# Tuning a minibinder against an IS200/IS605 family transposase

Target, an IS200/IS605 family transposase from Nostocales: MQPLYNHYSDAIGLVSVHLIWMTYGHERIFGESALLKQQCIKVFQTVADDKKWMIKALEISPDQVYLQIEYDHHHSIAQVVKAFQGRSCRILRREFPELRRLPNLWRPSYIFDTTGKVSTAFVSDYSQTSS

Starting design, a 94-residue minibinder: SRELEELKARHDRLFRRADEVFDELNDVDSEEEAEELERRAKAIDEEAFRLEDEAAEHPGEEAEELKERIKELYDKLDKVFKKAEDALDELQRQ

Modelled complex:
């Protein structure tokens, strides 16, 4: 099934990561504000669109973000996280002045997990190519 | 007022600093340089927040004009951040 992997000039693959990070100090900034949550989602969508990445899943909890993102093999996980955290911190703190009391919107750490399975059938086929 | 004049001067200095970062980004040769310029832009952004808060405490047409100028500063900073992001992406691709 062709949609599983991306094809680049020098590679074939799928880069997908599950990311979790917290708000600074575990502040429940997304608790009851639908507007703040909507704007955060909008900023994340804009980041993904600008970078040509695909958001597969996004859940914003009161003090936590869960994000599943498909991206390209030329970017590191750290770069992906920085793109989302950096732009959202800047834009949301401009639009919601109450957030400026925090030294940062986000705790400067994150959890990542890339435990997907490689298709053994694909690897077998690829390994048997004559070139 | 003198307080408002000082806020206007602070705005002008922040704008010039943002212009300087924007121009310096043309010539970055390393991730370290680009990251430092990005940190300088973040510092300007934080100072702009304080300036906006202080301007909001003043009534009057002159203070409202300053608040509009601060929106222009934010627009400039958005361009700076975009340029820094593009520079980092290019350097990291090398």
């Amino acid at each position: 099934m062709q949609p599983l992997y991306n094809h680049y000039s020098d590679a074939i693959g799928l880069v997908s990561v599950h990311l979790i990070w917290m708000t600074y100090g575990h502040e429940r900034i997304f608790g009851e504000s639908a507007l703040l949550k909507q704007q955060c989602i909008k900023v994340f969508q804009t980041v993904a669109d600008d970078k040509k990445w695909m958001i597969k899943a996004l859940e914003i909890s009161p003090d936590q973000v869960y994000l599943q993102i498909e991206y390209d093999h030329h970017h590191s996980i750290a770069q992906v996280v920085k793109a989302f955290q950096g732009r959202s911190c800047r834009i949301l703190r401009r639009e919601f002045p109450e957030l400026r009391r925090l030294p940062n919107l986000w705790r400067p750490s994150y959890i990542f997990d890339t435990t997907g399975k490689v298709s053994t059938a694909f690897v077998s086929d690829y390994s048997q190519t004559s070139s | 007022s003198r307080e408002l004049e000082e806020l206007k001067a602070r705005h002008d200095r922040l704008f010039r600093r943002a212009d300087e970062v924007f121009d310096e980004l043309n010539d970055v040769d390393s991730e370290e340089e680009a990251e430092e310029l990005e940190r300088r832009a973040k510092a300007i952004d934080e100072e702009a927040f304080r300036l906006e808060d202080e301007a909001a405490e003043h009534p009057g047409e002159e203070a409202e004009e300053l608040k509009e100028r601060i929106k222009e500063l934010y627009d400039k900073l958005d361009k700076v951040f975009k340029k820094a992001e593009d520079a980092l992406d290019e350097l990291q691709r090398q």

The site on the target is mostly helical and rich in positive charge, from Lys51, Lys82, Arg87, Arg90, Arg93, Arg94 and Arg100. These side chains offer charged tips for salt bridges and long stems for packing. The binder faces them with helices 2 and 3.

Each variant is made from, and compared with, the best design so far, called the parent sequence. All structures and binding changes here are computational predictions, not observations.

## 1. Tyr74Arg

Should the Tyr74Arg variant be considered a predicted downgrade from the parent sequence?

Prediction: Yes, a large downgrade. Tyr74, on binder helix 3, rests against target Arg94. Arginine keeps that packing but brings like charges together, and their repulsion probably outweighs a new salt bridge from binder Glu85 to target Arg90. Tyr74 stays.

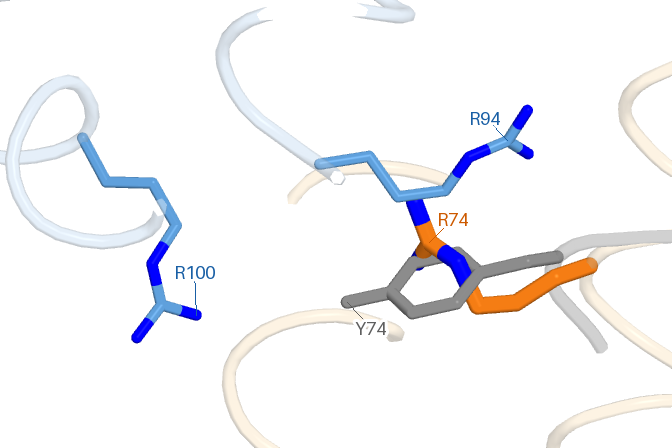
Tyr74Arg, with the old side chain in gray, the new one in orange, and target Arg94 and Arg100 in blue. Each close-up shows one of several predicted models, with close polar atoms joined by dashes; a bond that most other predictions lack is treated as absent in the text.

## 2. Glu52Asp

Would Glu52Asp be a step backward for this binder in the model?

Prediction: No, a step forward. Glu52, on binder helix 2, forms a salt bridge with target Arg100. Aspartate keeps the bridge and also packs against that arginine, suggesting that the shorter acid fits more snugly. Glu52Asp joins the parent sequence.

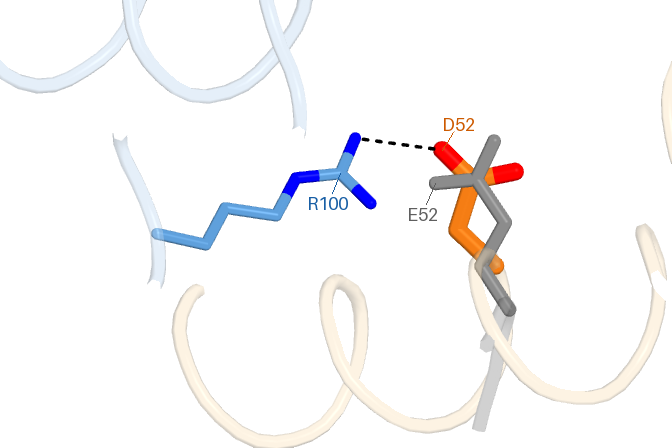
Glu52Asp beside target Arg100.

## 3. Lys67Leu

Would you expect Lys67Leu to loosen this binder's hold on the target?

Prediction: Yes, the modelled hold loosens. Neither lysine nor leucine makes a lasting contact with the target from this spot on binder helix 3, so the contacts do not explain the loss. Lys67 stays.

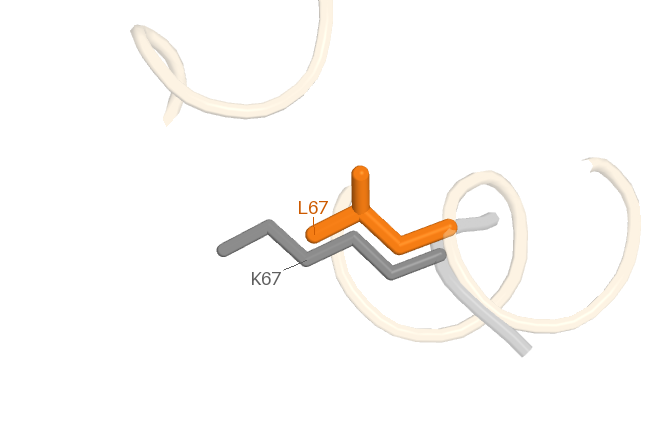
Lys67Leu, with no target residue near enough to draw.

## 4. Asp45Arg

Is the Asp45Arg variant predicted to bind more tightly than the parent sequence?

Prediction: No, its computed binding is far weaker. Asp45, on binder helix 2, forms a salt bridge with target Arg94, whereas the variant cannot be placed reliably on the target. Reversing the charge likely turns attraction into repulsion. Asp45 stays.

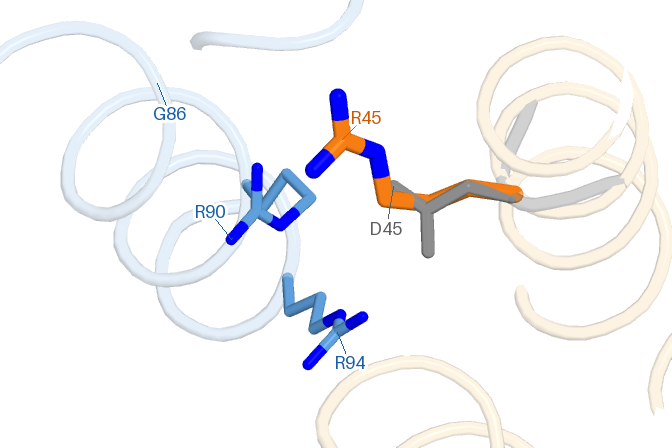
Asp45Arg laid onto the parent's pose, with target Gly86, Arg90 and Arg94.

## 5. Phe49Val

Does Phe49Val count as a predicted downgrade from the parent sequence?

Prediction: No, essentially a lateral move. Phe49, on binder helix 2, lies against target Arg93, Arg94 and Arg100, while the smaller valine reaches only Arg100. Binder Glu46 loses its salt bridge to target Arg93, and binder Asp45 gains packing against target Arg90. These changes may offset each other. The mutation is not carried forward.

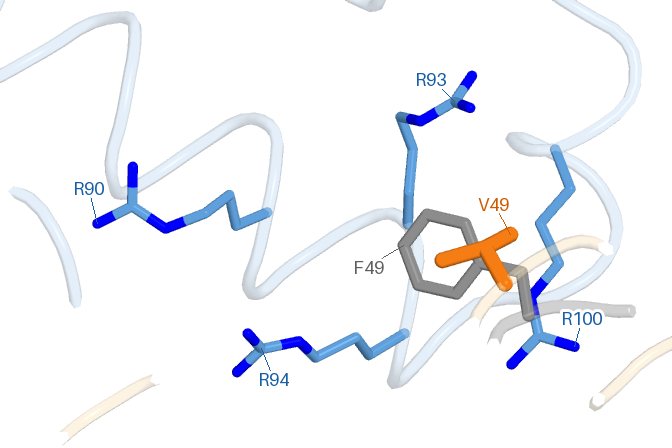
Phe49Val among target Arg90, Arg93, Arg94 and Arg100.

## 6. Glu38Leu

Would Glu38Leu be a predicted step backward?

Prediction: Yes, modelled binding worsens sharply. Glu38, on binder helix 2, pairs with the charge of target Lys82, while leucine finds no steady partner. Salt bridges from binder Asp45 to target Arg94 and from binder Glu85 to target Lys51 also disappear, although Asp45 gains packing against target Arg90. The acid may help keep the wider interface aligned. Glu38 stays.

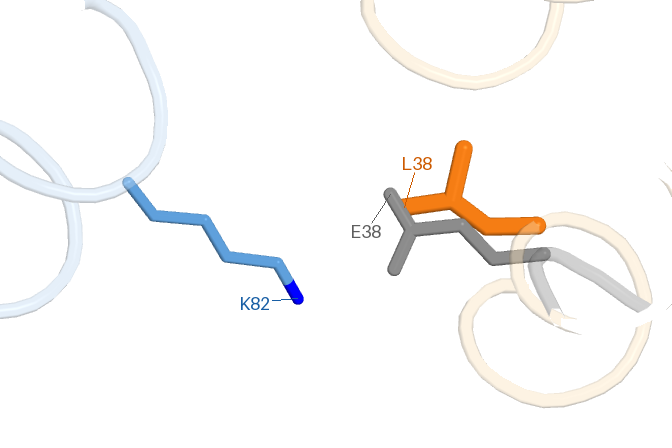
Glu38Leu beside target Lys82.

## 7. Tyr74Lys

Would you expect Tyr74Lys to loosen the binder's grip?

Prediction: Yes, the computed grip loosens greatly. Binder Tyr74 leans on target Arg94, but with lysine there, no dependable arrangement of the complex emerges. As with arginine, a positive charge beside target Arg94 is the likely problem. Tyr74 stays.

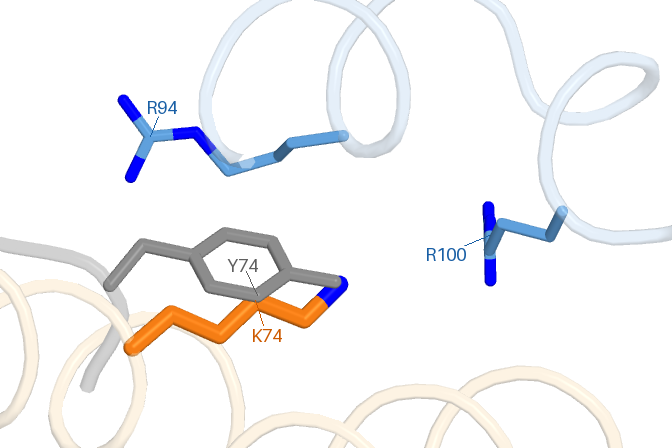
Tyr74Lys with target Arg94 and Arg100.

## 8. Phe81Ile

In the model, does the Phe81Ile variant bind more tightly than the parent sequence?

Prediction: No, it is expected to bind far less tightly. Both side chains pack against target Arg90 from binder helix 3. With isoleucine, however, binder Asp45 loses its salt bridge to target Arg94, binder Gln92 stops packing against target Gln79, and binder Lys42 comes near the like charge of target Lys82. Isoleucine branches close to the backbone, which may shift how the binder sits. Phe81 stays.

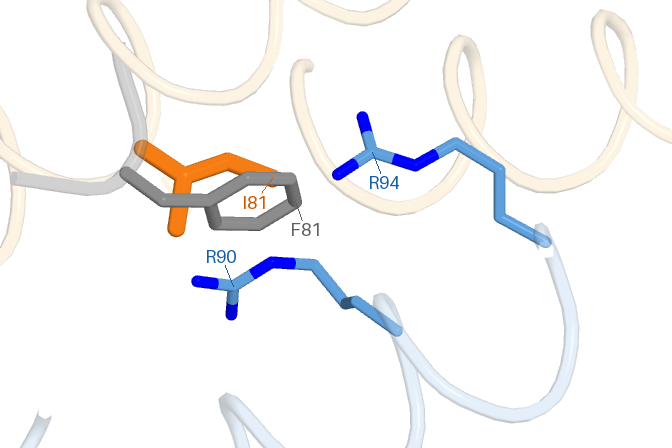
Phe81Ile with target Arg90 and Arg94.

## 9. Phe49Leu and Ala56Arg

Would Phe49Leu with Ala56Arg be a step backward in the model?

Prediction: No, a step forward. On binder helix 2, Leu49 keeps phenylalanine's packing against target Arg93, Arg94 and Arg100. Binder Ala56 has no steady contact, and its replacement puts a positive charge near target Arg100, which would ordinarily be unfavorable. Binder Asp45 gains packing against target Arg90. This variant alone cannot assign the credit, and both mutations join the parent sequence.

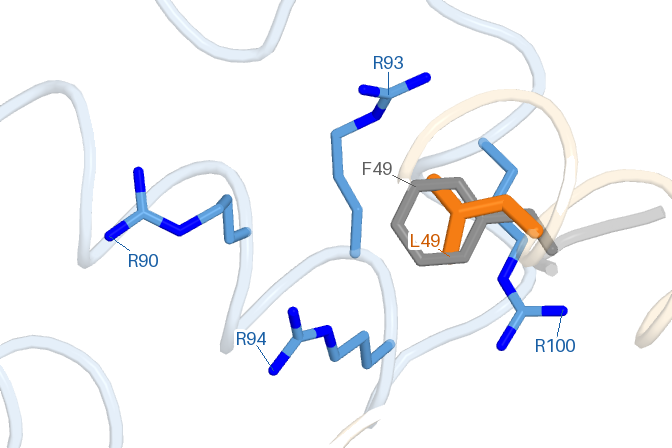
Phe49Leu among target Arg90, Arg93, Arg94 and Arg100.

## 10. Asp45Arg and Asp89Gln

Would you expect Asp45Arg with Asp89Gln to loosen the binder's hold?

Prediction: Yes, the predicted hold is much looser. In the parent, binder Asp45 touches target Arg90 and pairs with Arg94. Asp89, on binder helix 3, forms a salt bridge with target Lys51 and a hydrogen bond with target His75. The variant's placement is uncertain. Asp45Arg is very damaging alone, so the effect of Asp89Gln is unknown. Neither is kept.

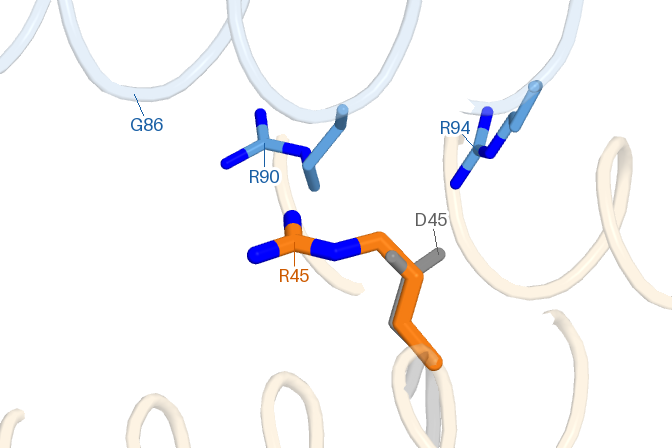
Asp45Arg laid onto the parent's pose, near target Gly86, Arg90 and Arg94.

## 11. Lys8Glu

Is the Lys8Glu variant expected to bind more tightly than the parent sequence?

Prediction: No, about as tightly in the model. This position is on binder helix 1, where neither side chain steadily engages the target, which probably explains why charge reversal matters so little. Lys8 stays.

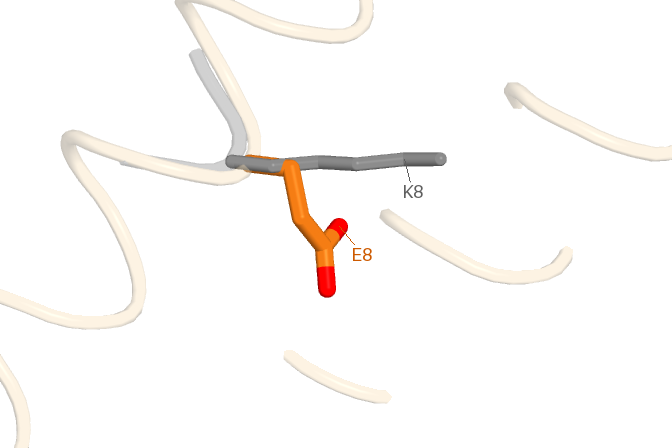
Lys8Glu, with no target residue near enough to draw.

## 12. Asp52Tyr and Phe81Leu

Should Asp52Tyr with Phe81Leu be considered a predicted downgrade?

Prediction: Yes, a large one. Binder Asp52 packs and pairs with target Arg100, whereas tyrosine only grazes it, and binder Leu49 loses touch with it too. Binder Leu81 keeps phenylalanine's contact with target Arg90, which gains a salt bridge from binder Asp78. Disruption around target Arg100 is a plausible cause, but the mutations' effects cannot be separated. Neither is kept.

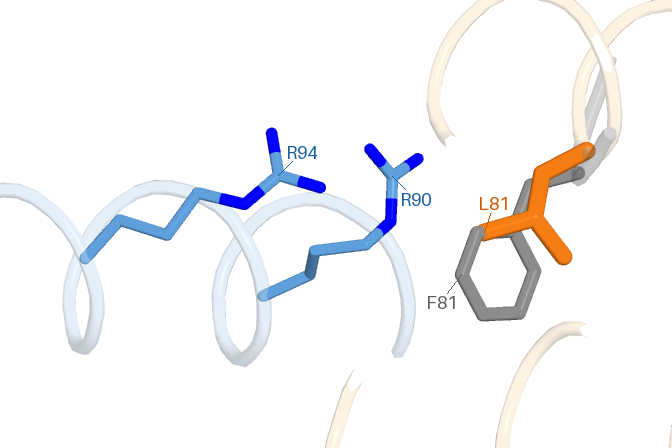
Phe81Leu with target Arg90 and Arg94.

## 13. Asp45Tyr and Asp78Leu

Would Asp45Tyr with Asp78Leu be a predicted step backward?

Prediction: Yes, computed binding worsens greatly. Binder Asp45 and Asp78 form salt bridges to target Arg94 from helices 2 and 3, and Asp45 also rests against target Arg90. The variant has no trustworthy position on the target. Depriving target Arg94 of its acidic partners is a likely cause, though each mutation's share is unknown. Both aspartates stay.

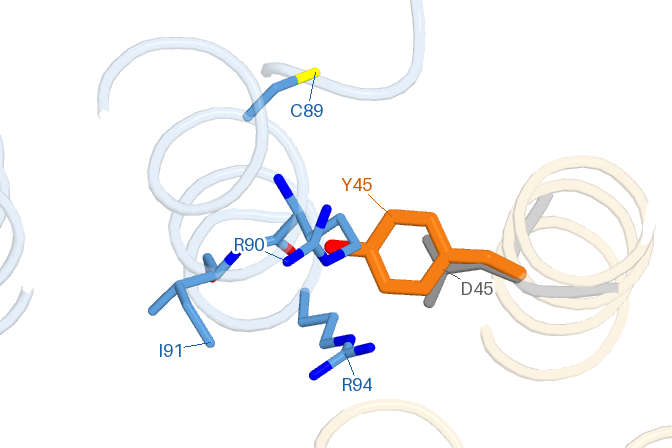
Asp45Tyr laid onto the parent's pose, with target Cys89, Arg90, Ile91 and Arg94.

## 14. Asp53Glu

Would you expect Asp53Glu to loosen this binder's hold?

Prediction: Yes, the modelled hold loosens. Asp53, on binder helix 2, forms a salt bridge with target Arg100. Glutamate keeps it and adds packing, so the contacts do not account for the decline. The longer, more flexible side chain may cost more to hold in place. Asp53 stays.

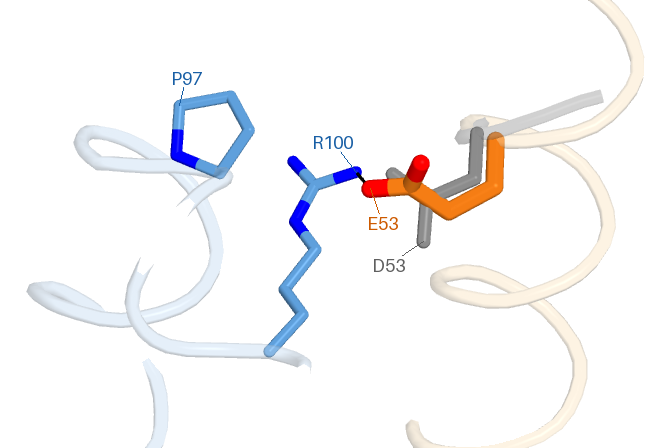
Asp53Glu with target Pro97 and Arg100.

## 15. Leu49Phe

Is the Leu49Phe variant predicted to bind more tightly than the parent sequence?

Prediction: No, far less tightly in the model. Both side chains touch target Arg93, Arg94 and Arg100, but with phenylalanine, binder Asp45 loses its packing against target Arg90. This reversal isolates binder position 49 and shows that leucine is favored when binder Arg56 is present. The larger ring may fit less well in that setting. Leu49 stays.

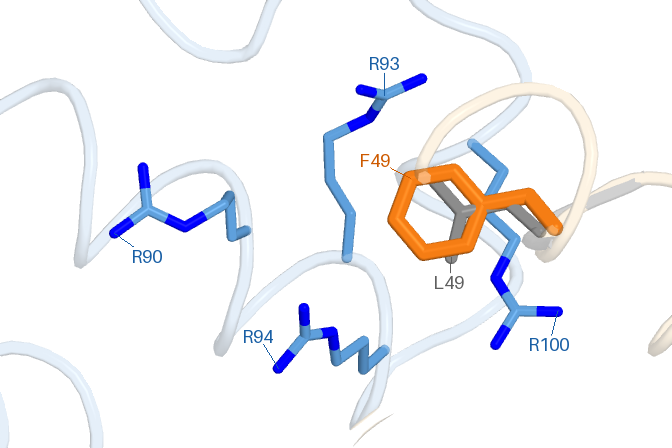
Leu49Phe among target Arg90, Arg93, Arg94 and Arg100.

## 16. Asp89Glu

Should the Asp89Glu variant be considered a predicted downgrade?

Prediction: No, an upgrade. On binder helix 3, either acid forms a salt bridge with target Lys51 and a hydrogen bond with target His75, and the variant loses the bridge from binder Glu85 to target Arg87. The contacts alone do not explain the gain, though glutamate's extra reach may allow better geometry. Asp89Glu joins the parent sequence.

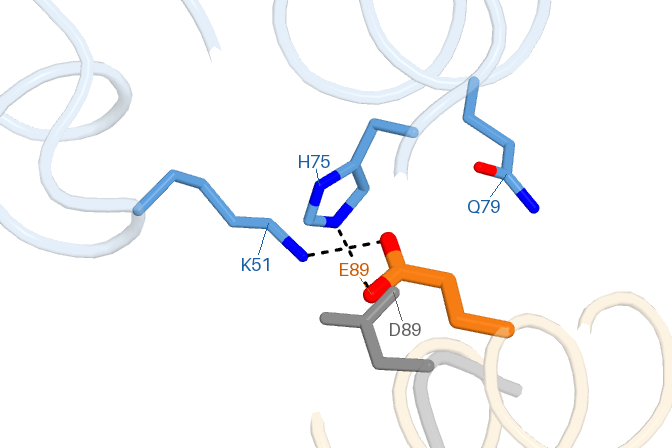
Asp89Glu with target Lys51, His75 and Gln79.

## 17. Phe81Asn

Would Phe81Asn be a step backward in the model?

Prediction: No, more like standing still. Asparagine lies against target Arg90, as phenylalanine does, so an aromatic ring appears unnecessary at this binder position. Given the result for isoleucine, shape may matter more here than hydrophobicity. Phe81 stays.

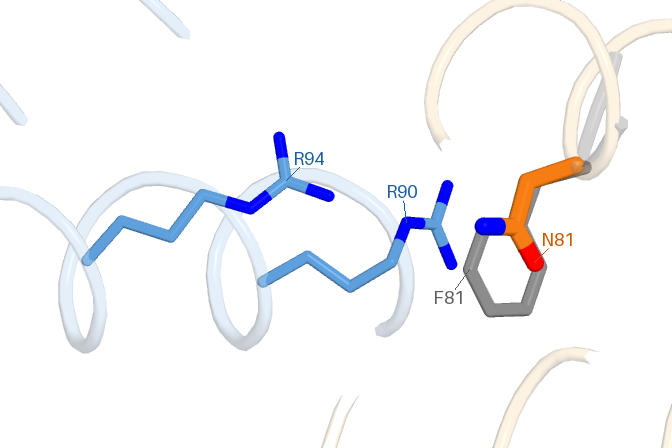
Phe81Asn with target Arg90 and Arg94.

## 18. Glu38Asn and Tyr74His

Would you expect Glu38Asn with Tyr74His to loosen the binder's grip?

Prediction: Yes, the computed grip loosens. Binder Asn38 gives up glutamate's salt bridge to target Lys82 and finds no stable replacement, while binder His74 keeps tyrosine's packing against target Arg94. The lost bridge is a reasonable suspect, as with Glu38Leu, but histidine may contribute too. Neither mutation is kept.

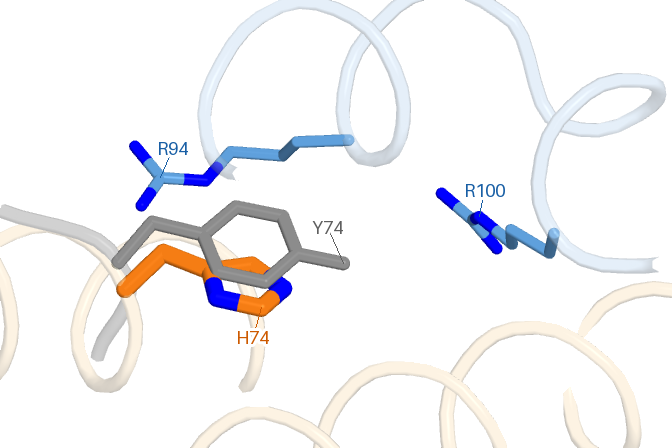
Tyr74His with target Arg94 and Arg100.

## 19. Asp53Trp

Is the Asp53Trp variant expected to bind more tightly than the parent sequence?

Prediction: No, its predicted binding is weaker. Binder Asp53 forms a salt bridge with target Arg100, which the bulky, uncharged tryptophan merely brushes. So light a contact probably cannot replace a well-placed acid. Asp53 stays.

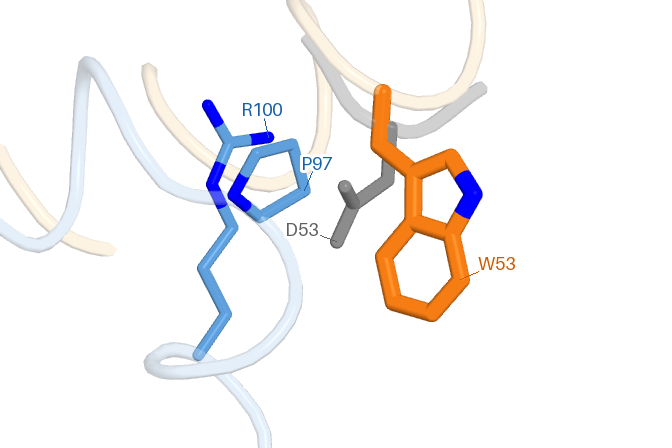
Asp53Trp with target Pro97 and Arg100.

## The best design

The best design carries Phe49Leu, Glu52Asp, Ala56Arg and Asp89Glu. It is predicted to bind far better than the starting design, and its interface is modelled with confidence.

Final sequence: SRELEELKARHDRLFRRADEVFDELNDVDSEEEAEELERRAKAIDEEALRLDDEAREHPGEEAEELKERIKELYDKLDKVFKKAEDALEELQRQ

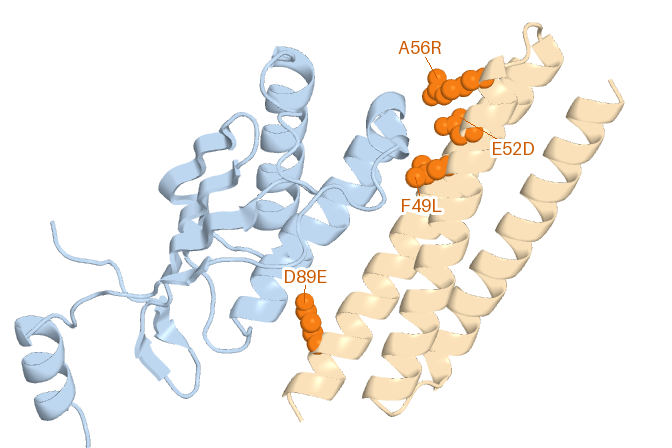
The whole final complex, with the target in pale blue, the binder in pale orange, and side chains that differ from the start as orange spheres.

## What this target wants from a binder

The predictions favor an acidic face matched to the target's positive charges. Binder Asp45 and Asp78 meet target Arg94, and binder Asp52 and Asp53 meet target Arg100. Binder Glu38 pairs with target Lys82, binder Glu46 with target Arg93, and binder Glu85 and Glu89 with target Lys51. Hydrogen bonds from binder Glu89 and Gln92 reach target His75 and Gln79, respectively. Length matters as well as charge: aspartate is favored at binder positions 52 and 53, and glutamate at 89.

Among these acids, the predictions favor uncharged side chains that lie against the target's arginines. On the binder, that means leucine at 49 (at least alongside Arg56), tyrosine at 74, and phenylalanine or asparagine at 81.

The binder changes that the predictions disfavor are a positive charge at 45 or 74, loss of the acid at 38, tryptophan at 53, isoleucine at 81, and phenylalanine at 49 together with Arg56. They also favor keeping lysine over leucine at 67, even though it has no steady contact with the target.